# Reading a nanobody's interface with ZapA

The surface this nanobody covered on ZapA, a cell division protein from Alphaproteobacteria, was built from helices and a connecting loop. At its center lay a greasy patch of phenylalanine, valine and leucine side chains, bordered by charged residues and exposed backbone. All structures and binding outcomes here were predicted from modeled complexes, and none was measured.

Target sequence: MAEVKIMVGGRQYAVHCRDGEEARLHQLAGMMSDRVNQVKTGSPGLTEVRQLLFAGLLLADTLSDKALEAPAPAAPAEPAAPPPPVDDPDTLAALAKLAERIEALGDSLAAQLSNA

Starting nanobody: EVQLVESGGGLVQPGGSLTLSCAASGFTLSLYAMAWYRQAPGKKRELVAGISSRGRTRYMDSVKGRFTISRDNAKNSVYLQMNSLRAEDTAVYYCARLLSLYIDDEELIHWGQGTLVTVSS

Co-folded model of the target and the binder:
């Protein structure tokens, strides 16, 4: 196992990583970093914790939409993108469960906004 | 620097139409939700219409079917088409940049200066 230094939103974080997983960890850090940079644009007074919170909410929103678009779990014949580096089945299952919970909350809030 | 400049407000008769425009700069428009709010004299500012970064729209009940929000990311612009205008639509209309339609933390909202819409005979 090795310590990897990842960059998220201009900050460096140390994460211990299993051998051979370094490229995937950097890929995931890049996805987070893009969202942190989006949150930071025009909002220079945000704390690190709030930057990460809002970045996480943006990512969760994306997952919620992908969970709604997923037709059946058995539709992998799509050669669209290079998906393999992020294909940990336990991670995907956990993300799908999180997306379901966030979707339920979002539907409640959306119903409230639409009816207002 | 995030800047939002509204235009297209004016005086219009009941039943008329107006198109409001919002020119955005200082950020990548396609990454953000955008909204129109309005504030009538003596009233609180209220959300009129919103559009997510992916184009999902939301409207307050009293404007559904009459107003249409749209975005043109290539022109860095957001629009509010207002049809079948009524006296109660009289207000100052503000363009706003939001992180998303679900998040309204004031520190994340950027406001334009507003454009006046008056609906009167």
């Amino acid at each position: 196992m090795a310590e990897v230094k990842i960059m998220v939103g201009g900050r460096q974080y140390a994460v211990h990583c299993r051998d051979g997983e370094e490229a995937r960890l950097h890929q995931l850090a890049g996805m987070m970093s893009d969202r942190v940079n989006q949150v930071k644009t025009g909002s220079p007074g945000l704390t690190e914790v709030r930057q990460l919170l809002f970045a996480g909410l943006l990512l969760a929103d994306t997952l919620s939409d992908k969970a709604l678009e997923a037709p059946a779990p058995a539709a992998p014949a799509e050669p669209a993108a290079p998906p393999p580096p992020v294909d940990d089945p336990d991670t995907l299952a956990a993300l799908a469960k999180l997306a379901e919970r966030i979707e339920a909350l979002g539907d409640s809030l959306a119903a409230q906004l639409s009816n207002a | 620097e995030v800047q939002l400049v509204e235009s297209g407000g004016g005086l219009v008769q009941p039943g008329g139409s107006l198109t409001l425009s919002c020119a955005a700069s200082g950020f990548t428009l396609s990454l953000y939700a955008m909204a129109w709010y309005r504030q009538a004299p003596g009233k609180k500012r209220e959300l009129v219409a919103g559009i997510s970064s992916r184009g999902r729209t939301r409207y307050m009940d009293s404007v559904k079917g009459r107003f249409t929000i749209s975005r043109d990311n290539a022109k860095n612009s957001v629009y509010l088409q207002m049809n079948s205008l009524r006296a109660e639509d009289t207000a100052v209309y503000y363009c706003a940049r939001l992180l998303s339609l679900y998040i309204d933390d004031e520190e994340l909202i950027h406001w334009g200066q507003g454009t006046l819409v008056t609906v009167s005979s």

Residues are numbered sequentially along each chain. The nanobody's third binding loop, CDR3, covered the patch around ZapA's Phe54 and reached the loop at Thr41. CDR1 met the target's Gln38, and CDR2 met its Asp65. Each variant was made from, and compared with, the best design so far, called the parent.

## 1. Tyr32Pro and Leu101Phe

When tyrosine 32 was changed to proline and leucine 101 to phenylalanine, the predicted complex was weaker. In CDR1, Tyr32 had rested against ZapA's Gln38 and hydrogen-bonded to its backbone, while Leu101 in CDR3 had no lasting contact. The variant could not be placed reliably. Losing the tyrosine was the likelier cause, though the pairing left that open.

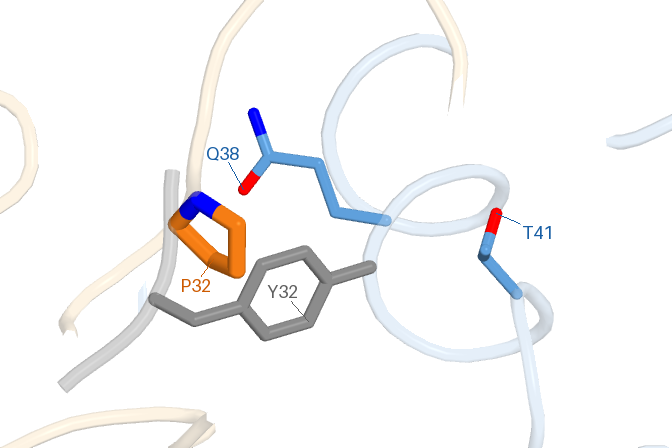
Tyrosine 32 to proline near ZapA's Gln38 and Thr41, with the old side chain gray, the new one orange and target residues blue. In every panel, a dashed line is a polar contact in that particular model; only those that persist from model to model count as bonds in the text.

## 2. Tyr32Leu

With tyrosine 32 mutated to leucine, the modeled association deteriorated, and the nanobody's position became uncertain. Leucine is hydrophobic but has neither a ring nor a hydroxyl, which suggested that greasy bulk alone could not replace tyrosine's hold on the target's Gln38.

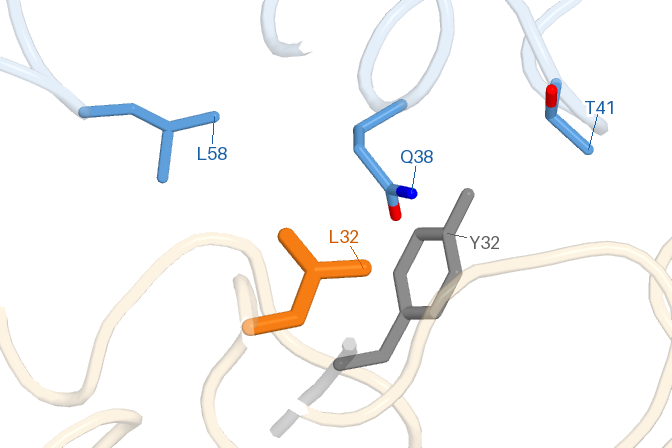
Tyrosine 32 to leucine, with ZapA's Gln38, Thr41 and Leu58.

## 3. Arg58Lys

The arginine 58 to lysine variant paralleled the parent in predicted binding. Neither side chain at this CDR2 position kept contact with ZapA, and the positive charge was preserved. The mutation was not carried forward.

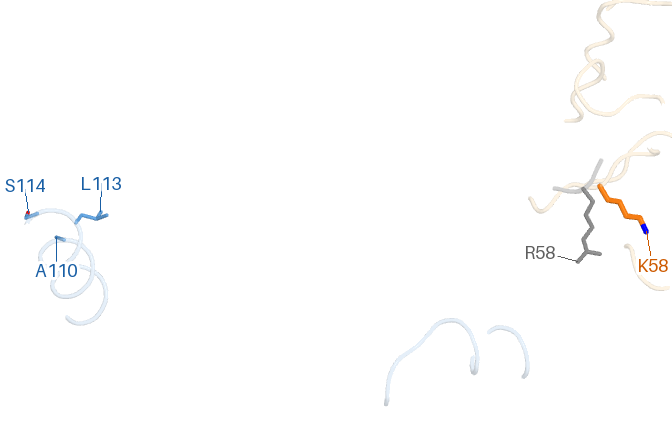
Arginine 58 to lysine, with ZapA's Ala110, Leu113 and Ser114.

## 4. Phe27Ile and Arg56Lys

When phenylalanine 27 went to isoleucine and arginine 56 to lysine, the predicted complex was about as tight as before. In CDR1, Ile27 settled against ZapA's Thr41, which phenylalanine had only grazed, while Lys56 in CDR2 gave up a faint contact with Asp65. Elsewhere, the binder's Glu107 gained packing against Arg50, but its Asp105 left Phe54 and its His110 left Gly42. Gains and losses may have canceled, and the parent stayed.

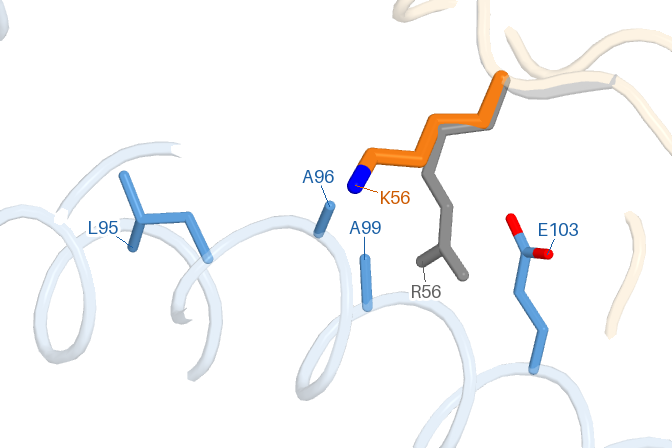
Arginine 56 to lysine, with the old binder laid onto the new pose and ZapA's Leu95, Ala96, Ala99 and Glu103 drawn.

## 5. Arg54Lys and Leu99Val

With arginine 54 changed to lysine and leucine 99 to valine, the computed association worsened. Arg54 in CDR2 had formed a salt bridge with ZapA's Asp65, and Leu99 in CDR3 had nestled among its Val39, Phe54 and Leu58. The shorter valine might not span that patch, but without a dependable structure or separate tests, neither mutation could be singled out.

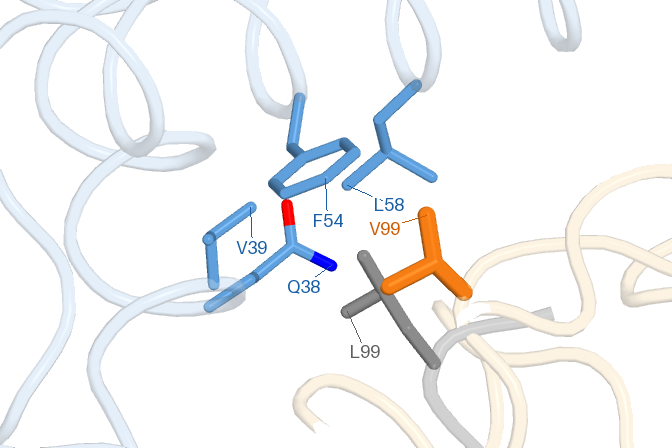
Leucine 99 to valine, with ZapA's Gln38, Val39, Phe54 and Leu58.

## 6. Gly26Ala and Tyr32Arg

The variant combining glycine 26 to alanine with tyrosine 32 to arginine underperformed the parent in predicted binding, and its placement was unclear. Both sites lay in CDR1, where Gly26 had merely brushed ZapA's Thr41. Arginine can donate hydrogen bonds, but it probably could not mimic the tyrosine ring against Gln38. The alanine may also have contributed.

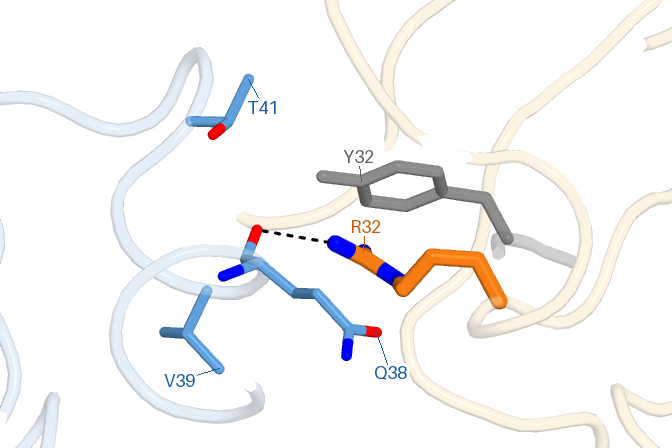
Tyrosine 32 to arginine, with ZapA's Gln38, Val39 and Thr41.

## 7. Tyr32Gly

When tyrosine 32 was mutated to glycine, the predicted complex was far weaker, with no trustworthy arrangement. Glycine removed the entire side chain that had engaged the target's Gln38, and it may also have loosened CDR1. Either effect could explain a heavier loss than with leucine.

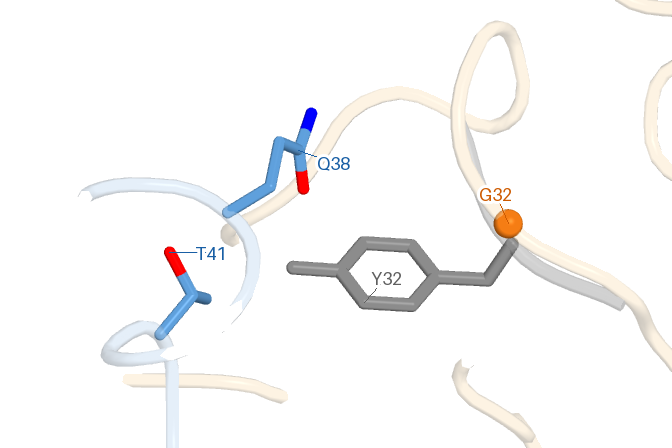
Tyrosine 32 to glycine, with ZapA's Gln38 and Thr41.

## 8. Phe27His

With phenylalanine 27 changed to histidine, the modeled association seemed to hold. Like isoleucine earlier, histidine leaned more fully on ZapA's Thr41. Closer contact at this edge apparently added little, and the parent was retained.

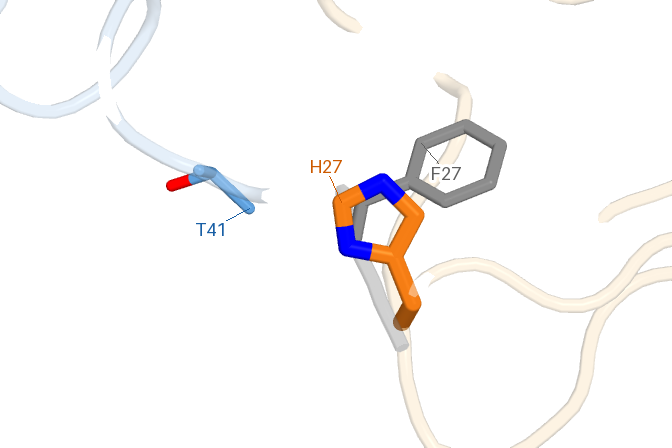
Phenylalanine 27 to histidine beside ZapA's Thr41, with the old binder laid onto the new pose.

## 9. Arg97Tyr

The arginine 97 to tyrosine variant fell short of the parent in predicted binding. Arg97 in CDR3 had hydrogen-bonded to the backbone of ZapA's Thr41. The new complex was too uncertain to interpret, but a rigid ring plausibly could not reach that backbone as a flexible side chain had.

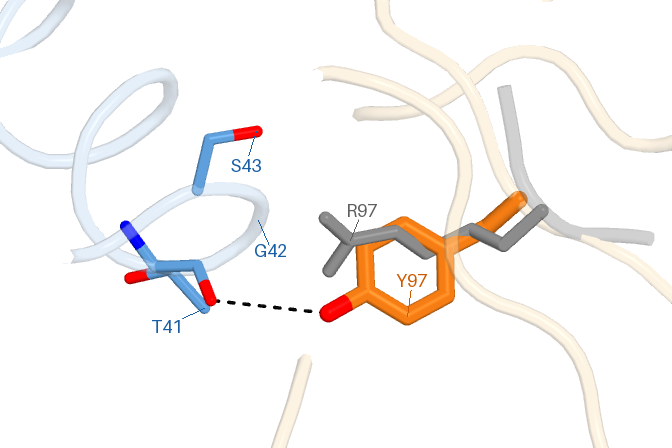
Arginine 97 to tyrosine, with ZapA's Thr41, Gly42 and Ser43.

## 10. Phe27His and Leu108Trp

When phenylalanine 27 to histidine was paired with leucine 108 to tryptophan, the predicted complex was much weaker and poorly defined. Leu108 in CDR3 had fitted against ZapA's Leu46 and Phe54. Because the histidine alone had been tolerated, tryptophan was the likely cause, perhaps because it was too bulky for that space.

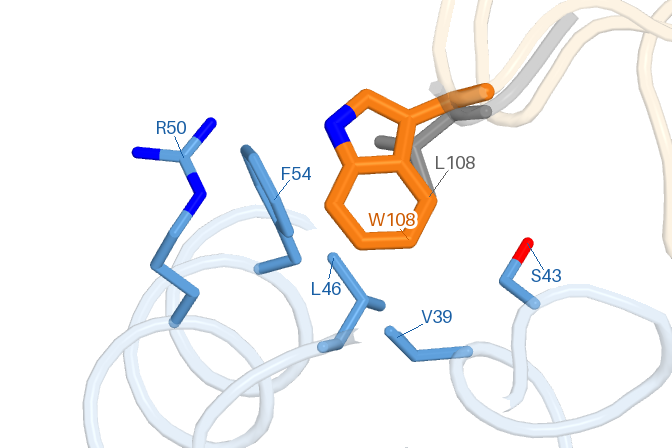
Leucine 108 to tryptophan, laid onto the earlier design's pose, with ZapA's Val39, Ser43, Leu46, Arg50 and Phe54.

## 11. Leu31Arg

With leucine 31 mutated to arginine, the modeled association improved. This CDR1 residue kept its packing and backbone hydrogen bond with ZapA's Gln38, and it added a further hydrogen bond to Gln38 and a salt bridge to Asp34. Those gains apparently outweighed repulsion from the target's nearby Arg35. This variant became the parent.

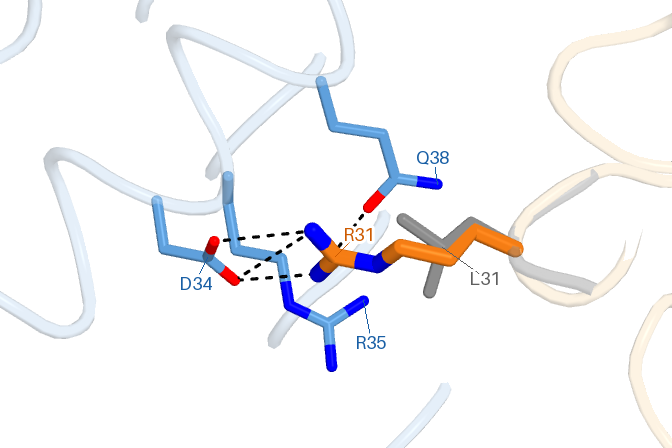
Leucine 31 to arginine near ZapA's Asp34, Arg35 and Gln38, with the old binder laid onto the new pose.

## 12. Arg54Ser and Arg58Lys

The variant carrying arginine 54 to serine and arginine 58 to lysine roughly matched the new parent in predicted binding and was set aside. Serine lost the packing and salt bridge with ZapA's Asp65, while position 58 remained unengaged. The bridge therefore looked dispensable, as solvent-exposed ones often are. This hinted that shortening Leu99 had been the larger problem in variant 5.

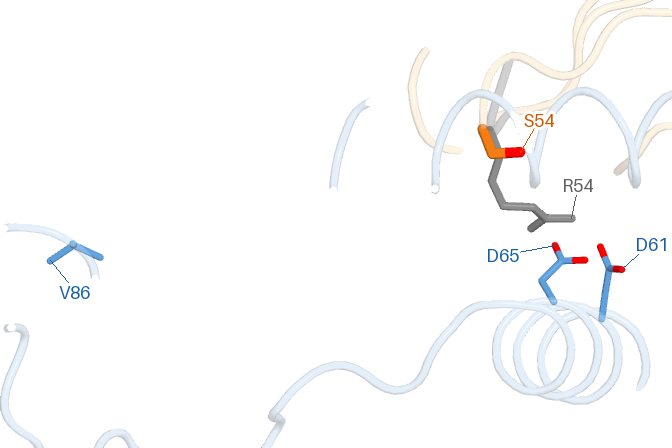
Arginine 54 to serine, with ZapA's Asp61, Asp65 and Val86.

## 13. Arg31Ser

When arginine 31 was changed to serine, the predicted complex was weaker. The nanobody shifted, and of this residue's contacts only the backbone hydrogen bond to ZapA's Gln38 survived. Serine was presumably too short to lie along Gln38, and it had no charge to offer Asp34. Arg31 stayed.

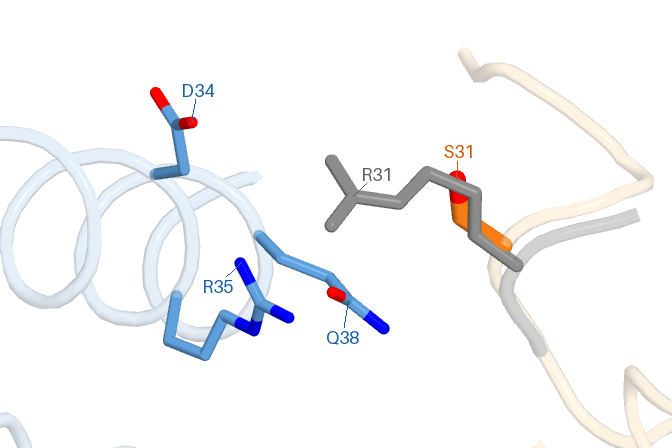
Arginine 31 to serine, with ZapA's Asp34, Arg35 and Gln38.

## 14. Arg97Lys and His110Arg

With arginine 97 changed to lysine and histidine 110 to arginine, the computed association strengthened. Lys97 preserved the hydrogen bond to the backbone of ZapA's Thr41. Arg110, also in CDR3, kept histidine's packing and hydrogen bond at the Gly42 backbone but lost a bond to Ser43. These contacts did not explain the gain, and both mutations passed together into the new parent.

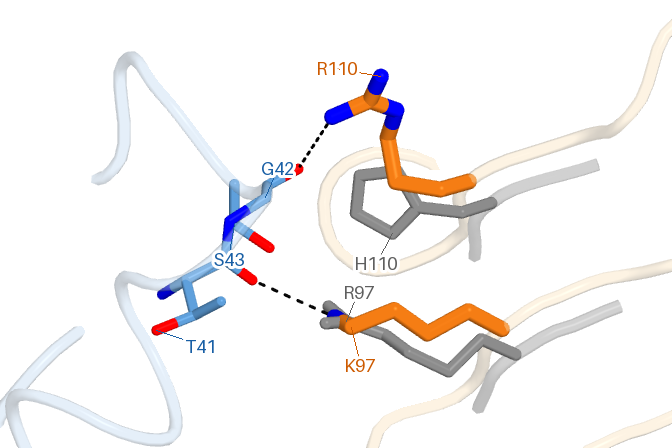
Histidine 110 to arginine and arginine 97 to lysine, with ZapA's Thr41, Gly42 and Ser43.

## 15. Ser100Leu and Arg110Asn

The variant with serine 100 to leucine and arginine 110 to asparagine outperformed the parent in predicted binding and replaced it. Serine had made no stable contact, whereas Leu100 in CDR3 lay against ZapA's Leu58 and Asp61. Asn110 held Gly42 as arginine had.

Elsewhere, the binder's framework residue Val2 met Thr41, its Arg54 and Arg56 gained salt bridges to Glu69 and Asp65 respectively, and its Asp105 drew away from Phe54. Wider hydrophobic coverage was a plausible explanation, although neither mutation was tested alone.

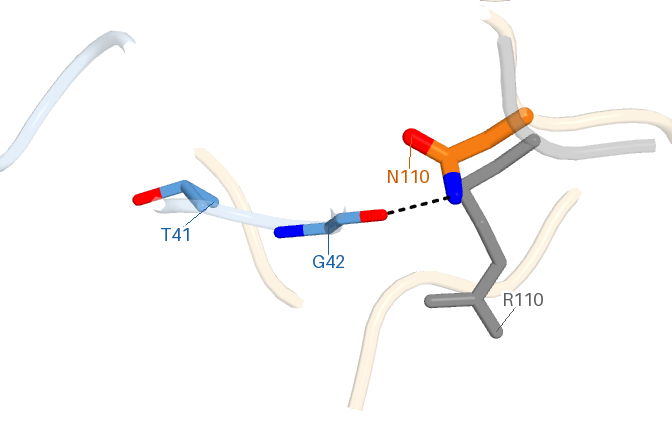
Arginine 110 to asparagine, with ZapA's Thr41 and Gly42.

## 16. Arg56Asn and Tyr102Gln

When arginine 56 went to asparagine and tyrosine 102 to glutamine, the predicted complex was essentially no different in strength. Asn56 dropped the salt bridge to ZapA's Asp65, and Gln102 in CDR3 lost a glancing contact with Asp61. The binder's Arg54 switched from Glu69 to Asp61, perhaps compensating, while its Glu107 stopped packing against Arg50. Neither mutation was kept.

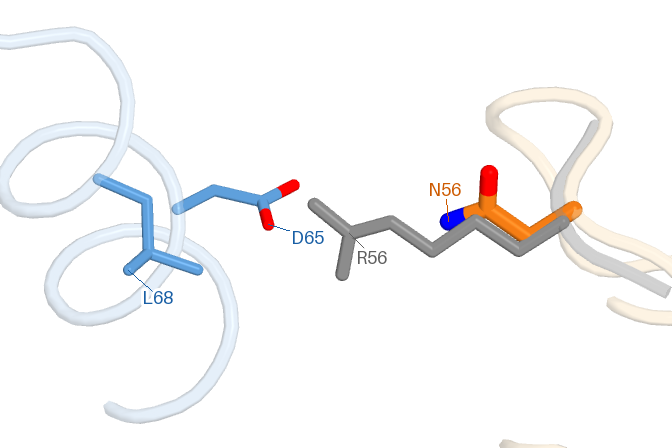
Arginine 56 to asparagine, with ZapA's Asp65 and Leu68.

## What ZapA wants from a binder

The best design was variant 15, whose predicted binding was far better than the starting nanobody's and whose interface was modeled with confidence. It differed from the start by carrying Arg31, Lys97, Leu100 and Asn110.

Final sequence: EVQLVESGGGLVQPGGSLTLSCAASGFTLSRYAMAWYRQAPGKKRELVAGISSRGRTRYMDSVKGRFTISRDNAKNSVYLQMNSLRAEDTAVYYCAKLLLLYIDDEELINWGQGTLVTVSS

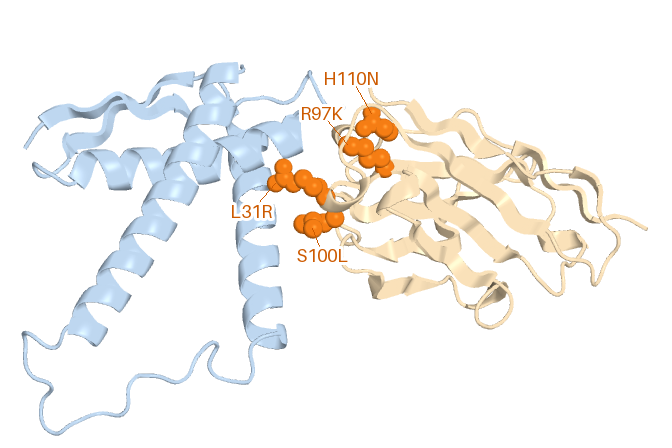
The final complex, with ZapA pale blue, the nanobody pale orange and side chains that differ from the start as orange spheres.

The predictions favored medium-sized hydrophobic side chains over ZapA's central patch, with the binder's Leu99, Ile103 and Leu108 around Phe54 and its Leu100 on Leu58. Beside them, the binder's Asp105 and Glu107 paired with Arg50, though these acids and Ile103 were never varied.

At the target's Gln38, the models preferred tyrosine at binder position 32 and a long, positive side chain at 31 that could also reach Asp34. Along the backbone of ZapA's Thr41 and Gly42, they favored hydrogen-bond donors, with a flexible, basic one at 97 and more latitude at 110. Binder positions 27, 54, 56, 58 and 102 tolerated change, and individual salt bridges to Asp65 seemed optional.

The predictions argued against replacing Tyr32, shrinking Arg31 to serine or putting tyrosine at 97. Less directly, they also warned against resizing the core leucines, whether down to valine at 99 or up to tryptophan at 108.